# Reading a nanobody interface on a single-strand DNA-binding protein

The target is a single-strand DNA-binding protein from Micrococcales, or possibly one domain of it. The site combines strands, adjoining loops and a short helical stretch with the target's C-terminal tail.

Target sequence: MDADEVGPGDENAVRLAGRVTGVAPIRVLPSGDAVQTVRVTVGRPARRGEAGRAAVDAIDVACWTAQTRRVAGRLGVGDRVEVEGALRRRFFRTGAGAASRYEVEAGRIRRTRSVTTARAASPPSG

Starting nanobody: EVQLVESGGGVVQPGGSLRLSCAASGFTFSTYYMYWYRQAAGIERELIASITSGGRTYHVDSVKGRFTISRDNSENTMYLQMNSLRAEDTGLYYCATLTWIGDPLEPVWGQGTLVTVSS

Co-folded model of the target and the binder:
Amino acid sequence: MDADEVGPGDENAVRLAGRVTGVAPIRVLPSGDAVQTVRVTVGRPARRGEAGRAAVDAIDVACWTAQTRRVAGRLGVGDRVEVEGALRRRFFRTGAGAASRYEVEAGRIRRTRSVTTARAASPPSG
Amino acid sequence: EVQLVESGGGVVQPGGSLRLSCAASGFTFSTYYMYWYRQAAGIERELIASITSGGRTYHVDSVKGRFTISRDNSENTMYLQMNSLRAEDTGLYYCATLTWIGDPLEPVWGQGTLVTVSS
């Protein structure tokens, strides 16, 4: 088997690179499992004639492991990241009944560029 | 229940300054990233600044150097110091955070405070 062949069986693999546009606090489930979710925004190429305005996708990336949570906890808005993981459909209840959303479960996440600054100073007198 | 209440908006001349406050309750403020958004008439809300739970900041280019986000975890309050105000800064300013509301993760918004920069 060489590297060009599609592997046998099921496949669910996601790679993306984009900028952080949100970071949620760690959520601890009743099971004791912890997750931290990062909102990663990824641009789409403009298709035609849309005045330089490209569409974007805001994709939630769930970090369930201690290693991926440690990376997530260091991220700030504007940082760039690369994510490798799997697409997951989450089901939940709303007032209108059952619903679902897709997210990426990170197997790996890393910051490729930092744009956040040092801890904010006291506000200038203002 | 998560609540965010903005204050400090008003009318100011170009070049002037304002300081906005966001009082937060119903959650452990010190663990949440906090965000300032603004909305001009007829335009979608836009992020203008954010601050991590540890106090690291981000500002969009259009306000960098003029606006400064900060937080005081002992008072459960986030601030936006706005200097060198311009007419295009006019709008409704919202504080926000991302939280779990009945699963899924969604933004929670305050009601906004109006800033008018008029010549």
């Amino acid at each position: 088997m060489d590297a060009d062949e599609v592997g046998p069986g099921d496949e669910n693999a996601v790679r993306l690179a984009g900028r952080v546009t949100g970071v949620a606090p760690i959520r601890v489930l009743p099971s004791g499992d912890a997750v931290q979710t990062v909102r990663v925004t990824v641009g789409r190429p403009a298709r035609r004639g849309e005045a330089g305005r490209a569409a974007v996708d805001a994709i939630d990336v769930a970090c369930w492991t201690a290693q991926t949570r440690r990376v997530a906890g260091r991220l700030g808005v504007g940082d760039r990241v690369e994510v490798e993981g799997a697409l997951r459909r989450r089901f939940f209840r709303t007032g209108a009944g059952a619903a679902s959303r897709y997210e990426v479960e990170a197997g790996r996440i890393r910051r490729t560029r930092s744009v956040t600054t040092a801890r904010a100073a006291s506000p200038p007198s203002g | 229940e998560v609540q965010l209440v903005e204050s400090g908006g008003g009318v100011v001349q170009p070049g002037g300054s304002l300081r906005l406050s966001c009082a937060a309750s119903g959650f452990t403020f010190s663990t949440y990233y906090m965000y300032w958004y603004r909305q001009a008439a007829g335009i979608e809300r836009e992020l203008i600044a954010s601050i991590t739970s540890g106090g690291r900041t981000y500002h969009v280019d259009s306000v960098k150097g003029r606006f400064t986000i900060s937080r005081d975890n002992s008072e459960n309050t986030m601030y936006l110091q706005m200097n060198s105000l311009r007419a295009e800064d006019t709008g409704l300013y919202y504080c926000a955070t991302l939280t779990w509301i009945g699963d899924p993760l969604e933004p929670v918004w305050g009601q906004g405070t109006l800033v008018t920069v008029s010549s």

Every structure and outcome here is computed: a model's score, not an experiment, settles each comparison. Residues are numbered sequentially along each chain, not by an antibody scheme. Each round mutates the current lead, the best nanobody so far, within its binding loops CDR1, CDR2 and CDR3.

## Round 1

What happens when Arg56 in CDR2 changes to Gln?

Prediction: Affinity decreases. Arg56 hydrogen-bonds to target Thr116 and the Arg74 backbone, despite the like charge of target Arg111 nearby. The shorter Gln may not reach these partners, though the variant cannot be placed reliably.

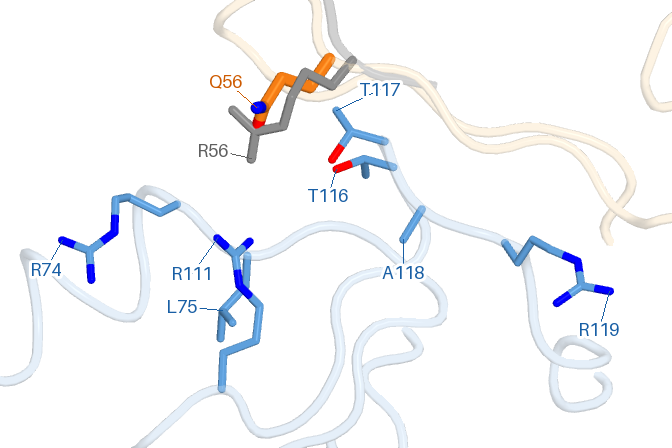
Arg56 to Gln near target Arg74, Arg111 and Thr116, with the old side chain gray, the new one orange and target residues blue. The close-ups each come from a single predicted structure, whose polar contacts are dashed; the discussion ignores those that don't recur across predictions.

## Round 2

How do Thr31 to Ser and Tyr33 to Asn in CDR1 fare with Gly54 to Leu in CDR2?

Prediction: They greatly destabilize the modelled complex, leaving its arrangement uncertain. Thr31 and Gly54 only graze the target, whereas Tyr33 rests against target Val23 and Leu75 and hydrogen-bonds to the latter's backbone. Losing Tyr is the likeliest cause, but is not isolated here.

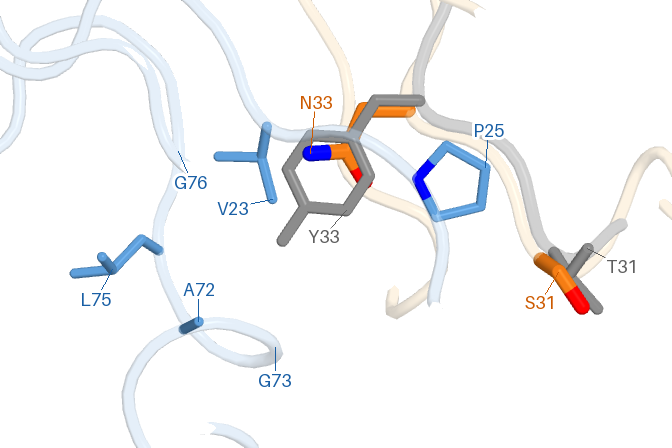
Tyr33 to Asn and Thr31 to Ser near target Val23, Pro25 and Leu75.

## Round 3

What does Thr57 to Leu do in CDR2?

Prediction: Affinity increases, and this variant becomes the current lead. Thr57 hydrogen-bonds to target Thr117, while Leu instead lies against target Ala120. Nonpolar contact with the tail may outweigh those bonds, even though Tyr33 and Tyr58 also lose packing against target Leu75 and Val115, respectively.

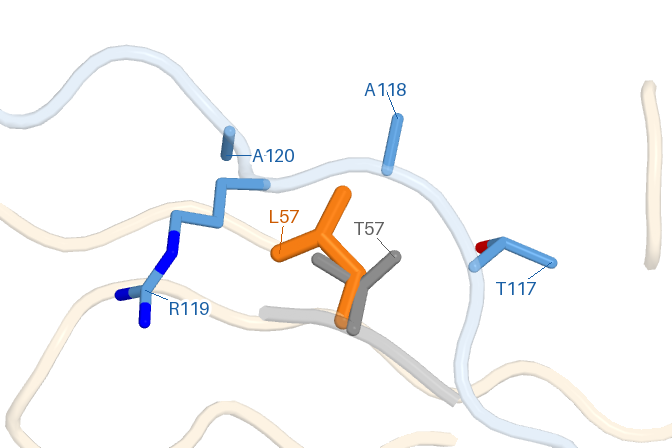
Thr57 to Leu beside target Thr117 through Ala120.

## Round 4

What follows from Tyr33 to Asn alone?

Prediction: Binding is severely impaired, with no dependable placement. In the current lead, Tyr33 contacts target Val23 and bonds to the Leu75 backbone. Small, polar Asn probably replaces neither interaction, which could also account for round 2.

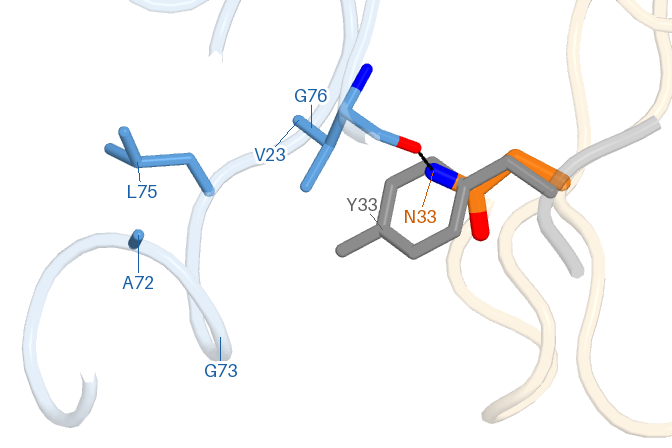
Tyr33 to Asn near target Val23 and Leu75.

## Round 5

How does CDR2 respond to Gly54 to Ser, Arg56 to Asn and Leu57 to Phe?

Prediction: The variant is inferior by the score. Asn56 and Phe57 engage target Thr117 through Arg119, but Arg56's salt bridge to target Asp79 disappears, as do backbone bonds from binder positions 54 and 55 to the tail. The new contacts apparently fall short of the old.

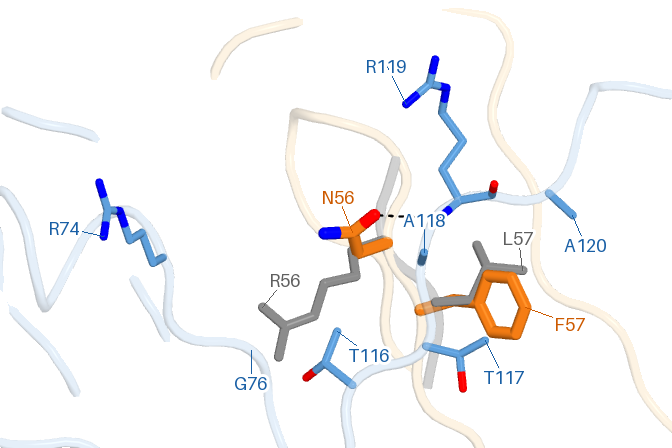
Arg56 to Asn and Leu57 to Phe beside target Thr117, Ala118 and Arg119.

## Round 6

What if Thr52 to Leu in CDR2 joins Trp100 to Leu and Leu105 to Tyr in CDR3?

Prediction: Affinity decreases sharply, and no clear binding mode emerges. Trp100 and Leu105 normally cover target Ala24, Arg27 and Thr37, while Thr52 makes little contact. Shrinking one CDR3 side chain and enlarging the other may spoil the fit.

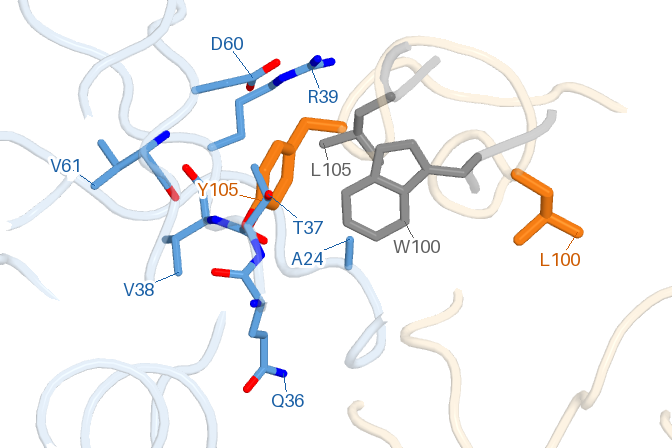
Trp100 to Leu and Leu105 to Tyr, overlaid on the earlier pose near target Ala24, Thr37 and Arg39.

## Round 7

What is the effect of Arg56 to Lys?

Prediction: The complex is strongly destabilized and has no reliable geometry. Arg56 pairs with target Asp79 and hydrogen-bonds to target Ser114 and the Arg74 backbone. Lys keeps the charge, so Arg's reach and multiple hydrogen-bond donors seem to matter.

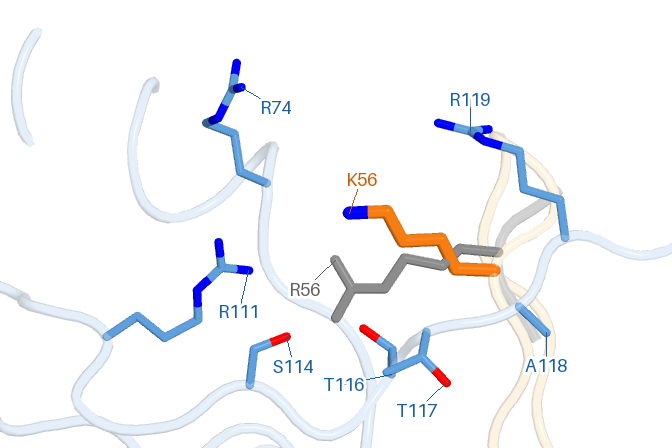
Arg56 to Lys near target Arg74, Arg111 and Ser114.

## Round 8

How do Tyr35 to Phe, Ser50 to His and Leu98 to Phe, one in each CDR, perform together?

Prediction: They are far inferior by the score, without a trustworthy pose. The original residues sit against target Gly22 and Val77. Phe35 lacks the hydroxyl for bonding to the target's Val23 backbone, and the two added rings may crowd this surface.

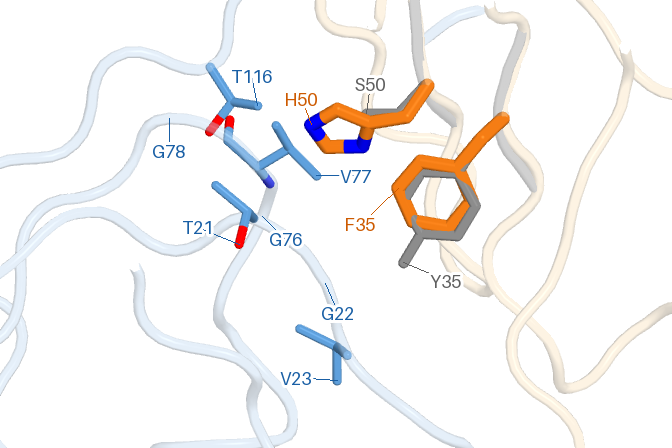
Tyr35 to Phe and Ser50 to His, overlaid on the earlier pose near target Gly22, Val23 and Val77.

## Round 9

What comes of Tyr32 to Leu and Tyr33 to Phe in CDR1, plus Arg56 to Lys?

Prediction: Affinity decreases steeply, and the pose is unresolved. Tyr32 ordinarily meets target Pro25, and Phe33 cannot offer Tyr's hydroxyl to target Leu75. Lys56 alone causes a large drop, so the cost of the CDR1 mutations is unknown.

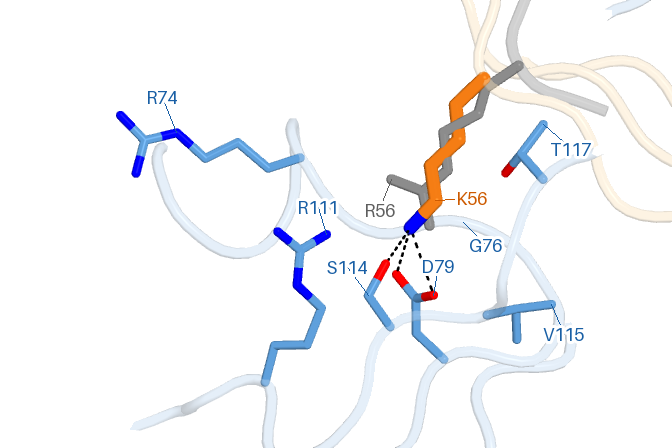
Arg56 to Lys near target Arg74, Asp79 and Ser114.

## Round 10

What about Thr31 to Phe, Arg56 to Ile and Leu57 to Asn?

Prediction: These mutations greatly impair binding, and the nanobody finds no definite position. Ile cannot reproduce Arg56's salt bridge to target Asp79, and Asn removes Leu57's nonpolar surface beside target Ala120. Either could contribute, as could added bulk near target Pro25.

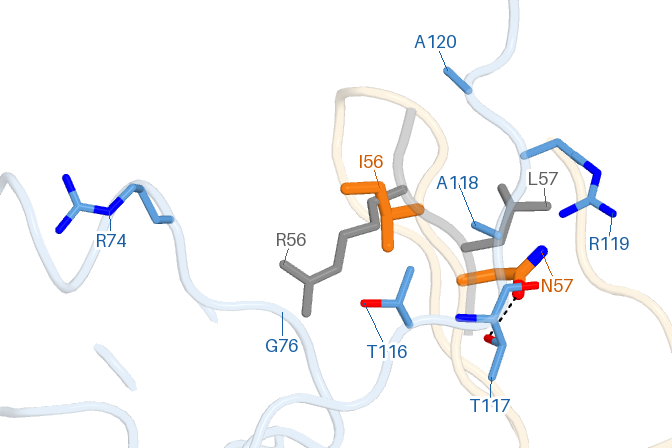
Arg56 to Ile and Leu57 to Asn near target Arg74, Thr117 and Ala120.

## Round 11

Where do Thr31 to Ile, Thr52 to Met and, in CDR3, Asp103 to Trp leave the design?

Prediction: It is much inferior by the score, with an uncertain interface. Asp103 forms a salt bridge with target Arg27 and touches target Phe92, while both threonines merely brush the target. All three replacements are larger, so crowding is one possible cause.

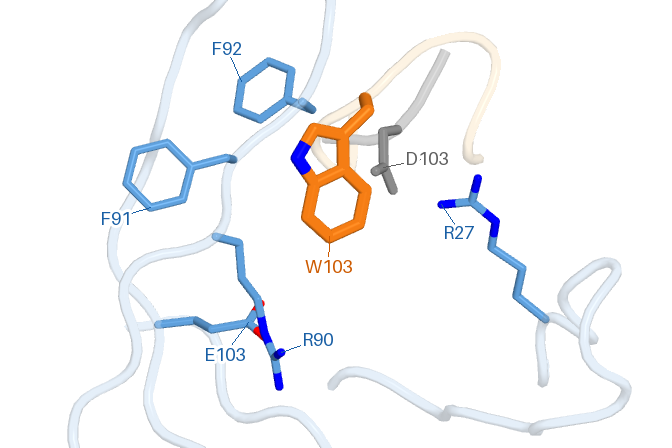
Asp103 to Trp near target Arg27, Arg90 and Phe92.

## Round 12

What results from Ser53 to Thr in CDR2, with Leu57 to Thr and Asp103 to Glu?

Prediction: Affinity is essentially unchanged, so the current lead stays. Glu103 pairs with target Arg27 and Arg90, Thr57 regains a backbone bond to target Thr117, and Thr53 has no consistent partner. Gly54 and Gly55 lose their bonds to the tail, perhaps cancelling the gains.

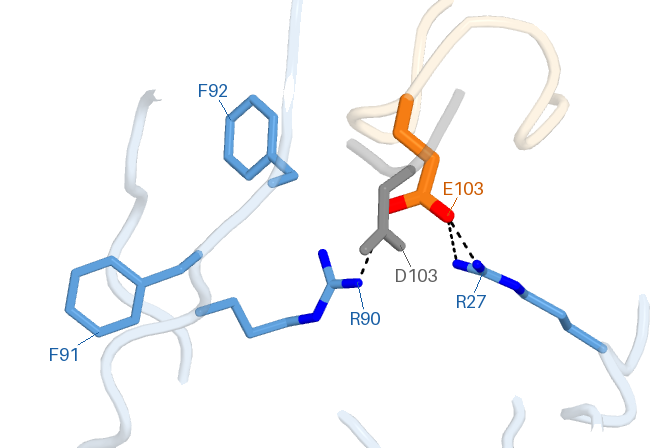
Asp103 to Glu near target Arg27 and Arg90.

## Round 13

How does Tyr33 to Leu compare with the current lead?

Prediction: It impairs binding. Leu keeps the contact with target Val23 but loses the hydrogen bond to the target's Leu75 backbone. The retained packing may explain why Leu costs less than Asn.

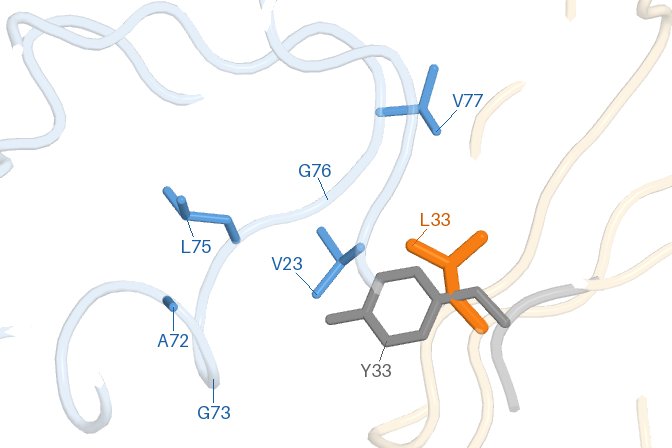
Tyr33 to Leu near target Val23 and Leu75.

## Round 14

What happens with Tyr33 to Pro, Tyr58 to Phe and Leu98 to Thr, spanning all three CDRs?

Prediction: The complex is heavily destabilized and cannot be modelled with confidence. Pro may distort CDR1 beside target Val23, and Thr may not reach target Gly22 as Leu98 does. Phe58 keeps the ring that lies on target Val77 and Gly78, but its separate effect is untested.

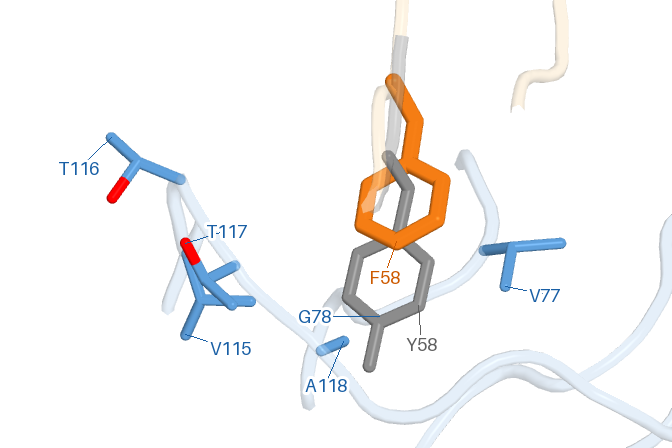
Tyr58 to Phe near target Val77, Gly78 and Val115.

## Round 15

What do Tyr33 to Thr, Leu57 to Thr and, in CDR3, Pro104 to Gly do together?

Prediction: They improve binding, and all three carry into the current lead. Thr33 still touches target Val23, Thr57 bonds backbone to backbone with target Thr117, and Tyr58 regains target Val115. Gly104 gives up Pro's packing against target Phe92 and Arg101, but its flexibility may allow the new bond from Asp103's backbone to that arginine.

The bond to target Leu75 and the salt bridge to target Asp79 are lost, so the contacts explain the gain only partly, and no single mutation earns the credit.

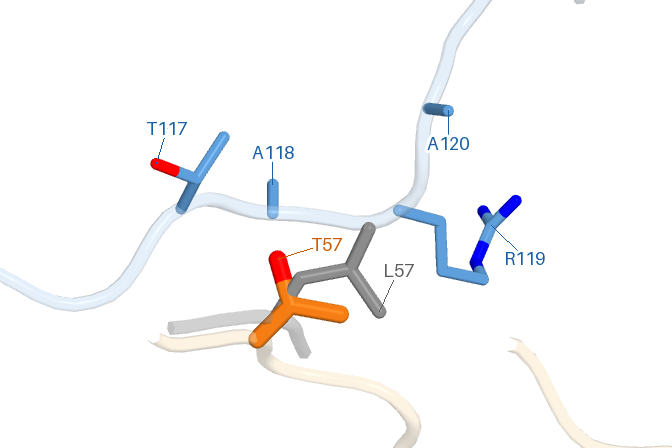
Leu57 to Thr beside target Thr117 through Ala120.

## Round 16

How do Arg56 to Glu, Thr57 to Gln and Leu105 to Trp fare?

Prediction: A large decrease in affinity follows, with no settled pose. Arg56 and Thr57 hold target Ser114, Thr116 and Thr117 through hydrogen bonds, which the CDR2 mutations may disrupt. Trp may also be too bulky for Leu105's place against target Ala24.

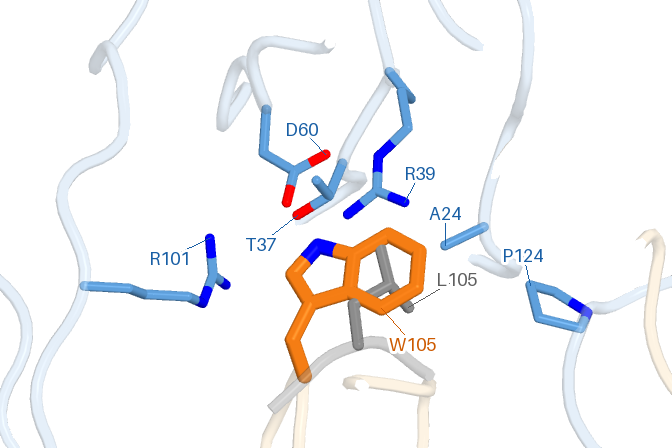
Leu105 to Trp near target Ala24, Thr37 and Arg39.

## Round 17

What follows from Thr33 to Tyr, Ser53 to Thr and Asp103 to Ile?

Prediction: The combination stabilizes the complex and becomes the current lead. Tyr33 restores the bond to the target's Leu75 backbone, while Thr53 makes no lasting contact. Ile103 gives up salt bridges to target Arg27 and Arg90 and nestles against target Phe92, Ala99 and Ser100. Both the restored bond and the nonpolar packing could contribute.

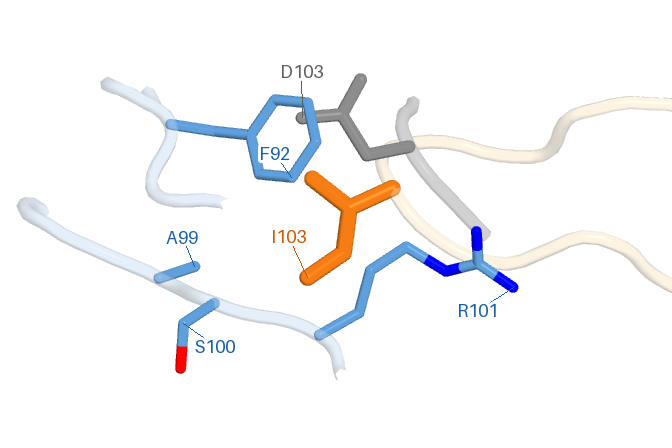
Asp103 to Ile near target Phe92, Ala99 and Ser100, with the old binder overlaid on the new pose.

## The best design and what the target favors

The round 17 variant is the best overall, far superior to the start by the score and with a confidently predicted interface. Its net mutations are Ser53 to Thr, Asp103 to Ile and Pro104 to Gly.

Final nanobody: EVQLVESGGGVVQPGGSLRLSCAASGFTFSTYYMYWYRQAAGIERELIASITTGGRTYHVDSVKGRFTISRDNSENTMYLQMNSLRAEDTGLYYCATLTWIGIGLEPVWGQGTLVTVSS

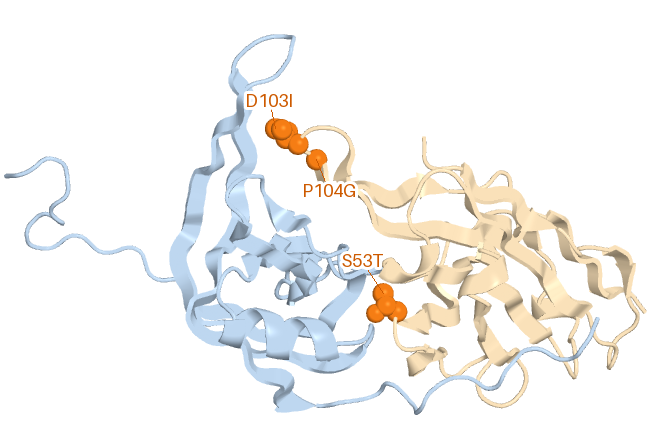
The final complex, with the target pale blue, the binder pale orange and side chains that differ from the start as orange spheres.

The predictions most clearly favor Tyr at binder position 33, to cover target Val23 and reach the Leu75 backbone, and Arg at position 56, to hydrogen-bond with the target's Arg74 backbone and tail. Position 57 accepts either Leu for packing or Thr for hydrogen bonding. In CDR3, nonpolar Ile103 and flexible Gly104 appear suitable, though both are tested only in combinations.

The modelled interface also rests on binder Tyr35, Ser50 and Tyr58 around target Val77, and on hydrophobic Leu98, Trp100 and Leu105 against target Gly22, Thr37 and Ala24, respectively. Combinations that alter these residues all fare much worse, so resizing them looks risky. Above all, the predictions argue against Asn at position 33 and against replacing Arg56, even with Lys.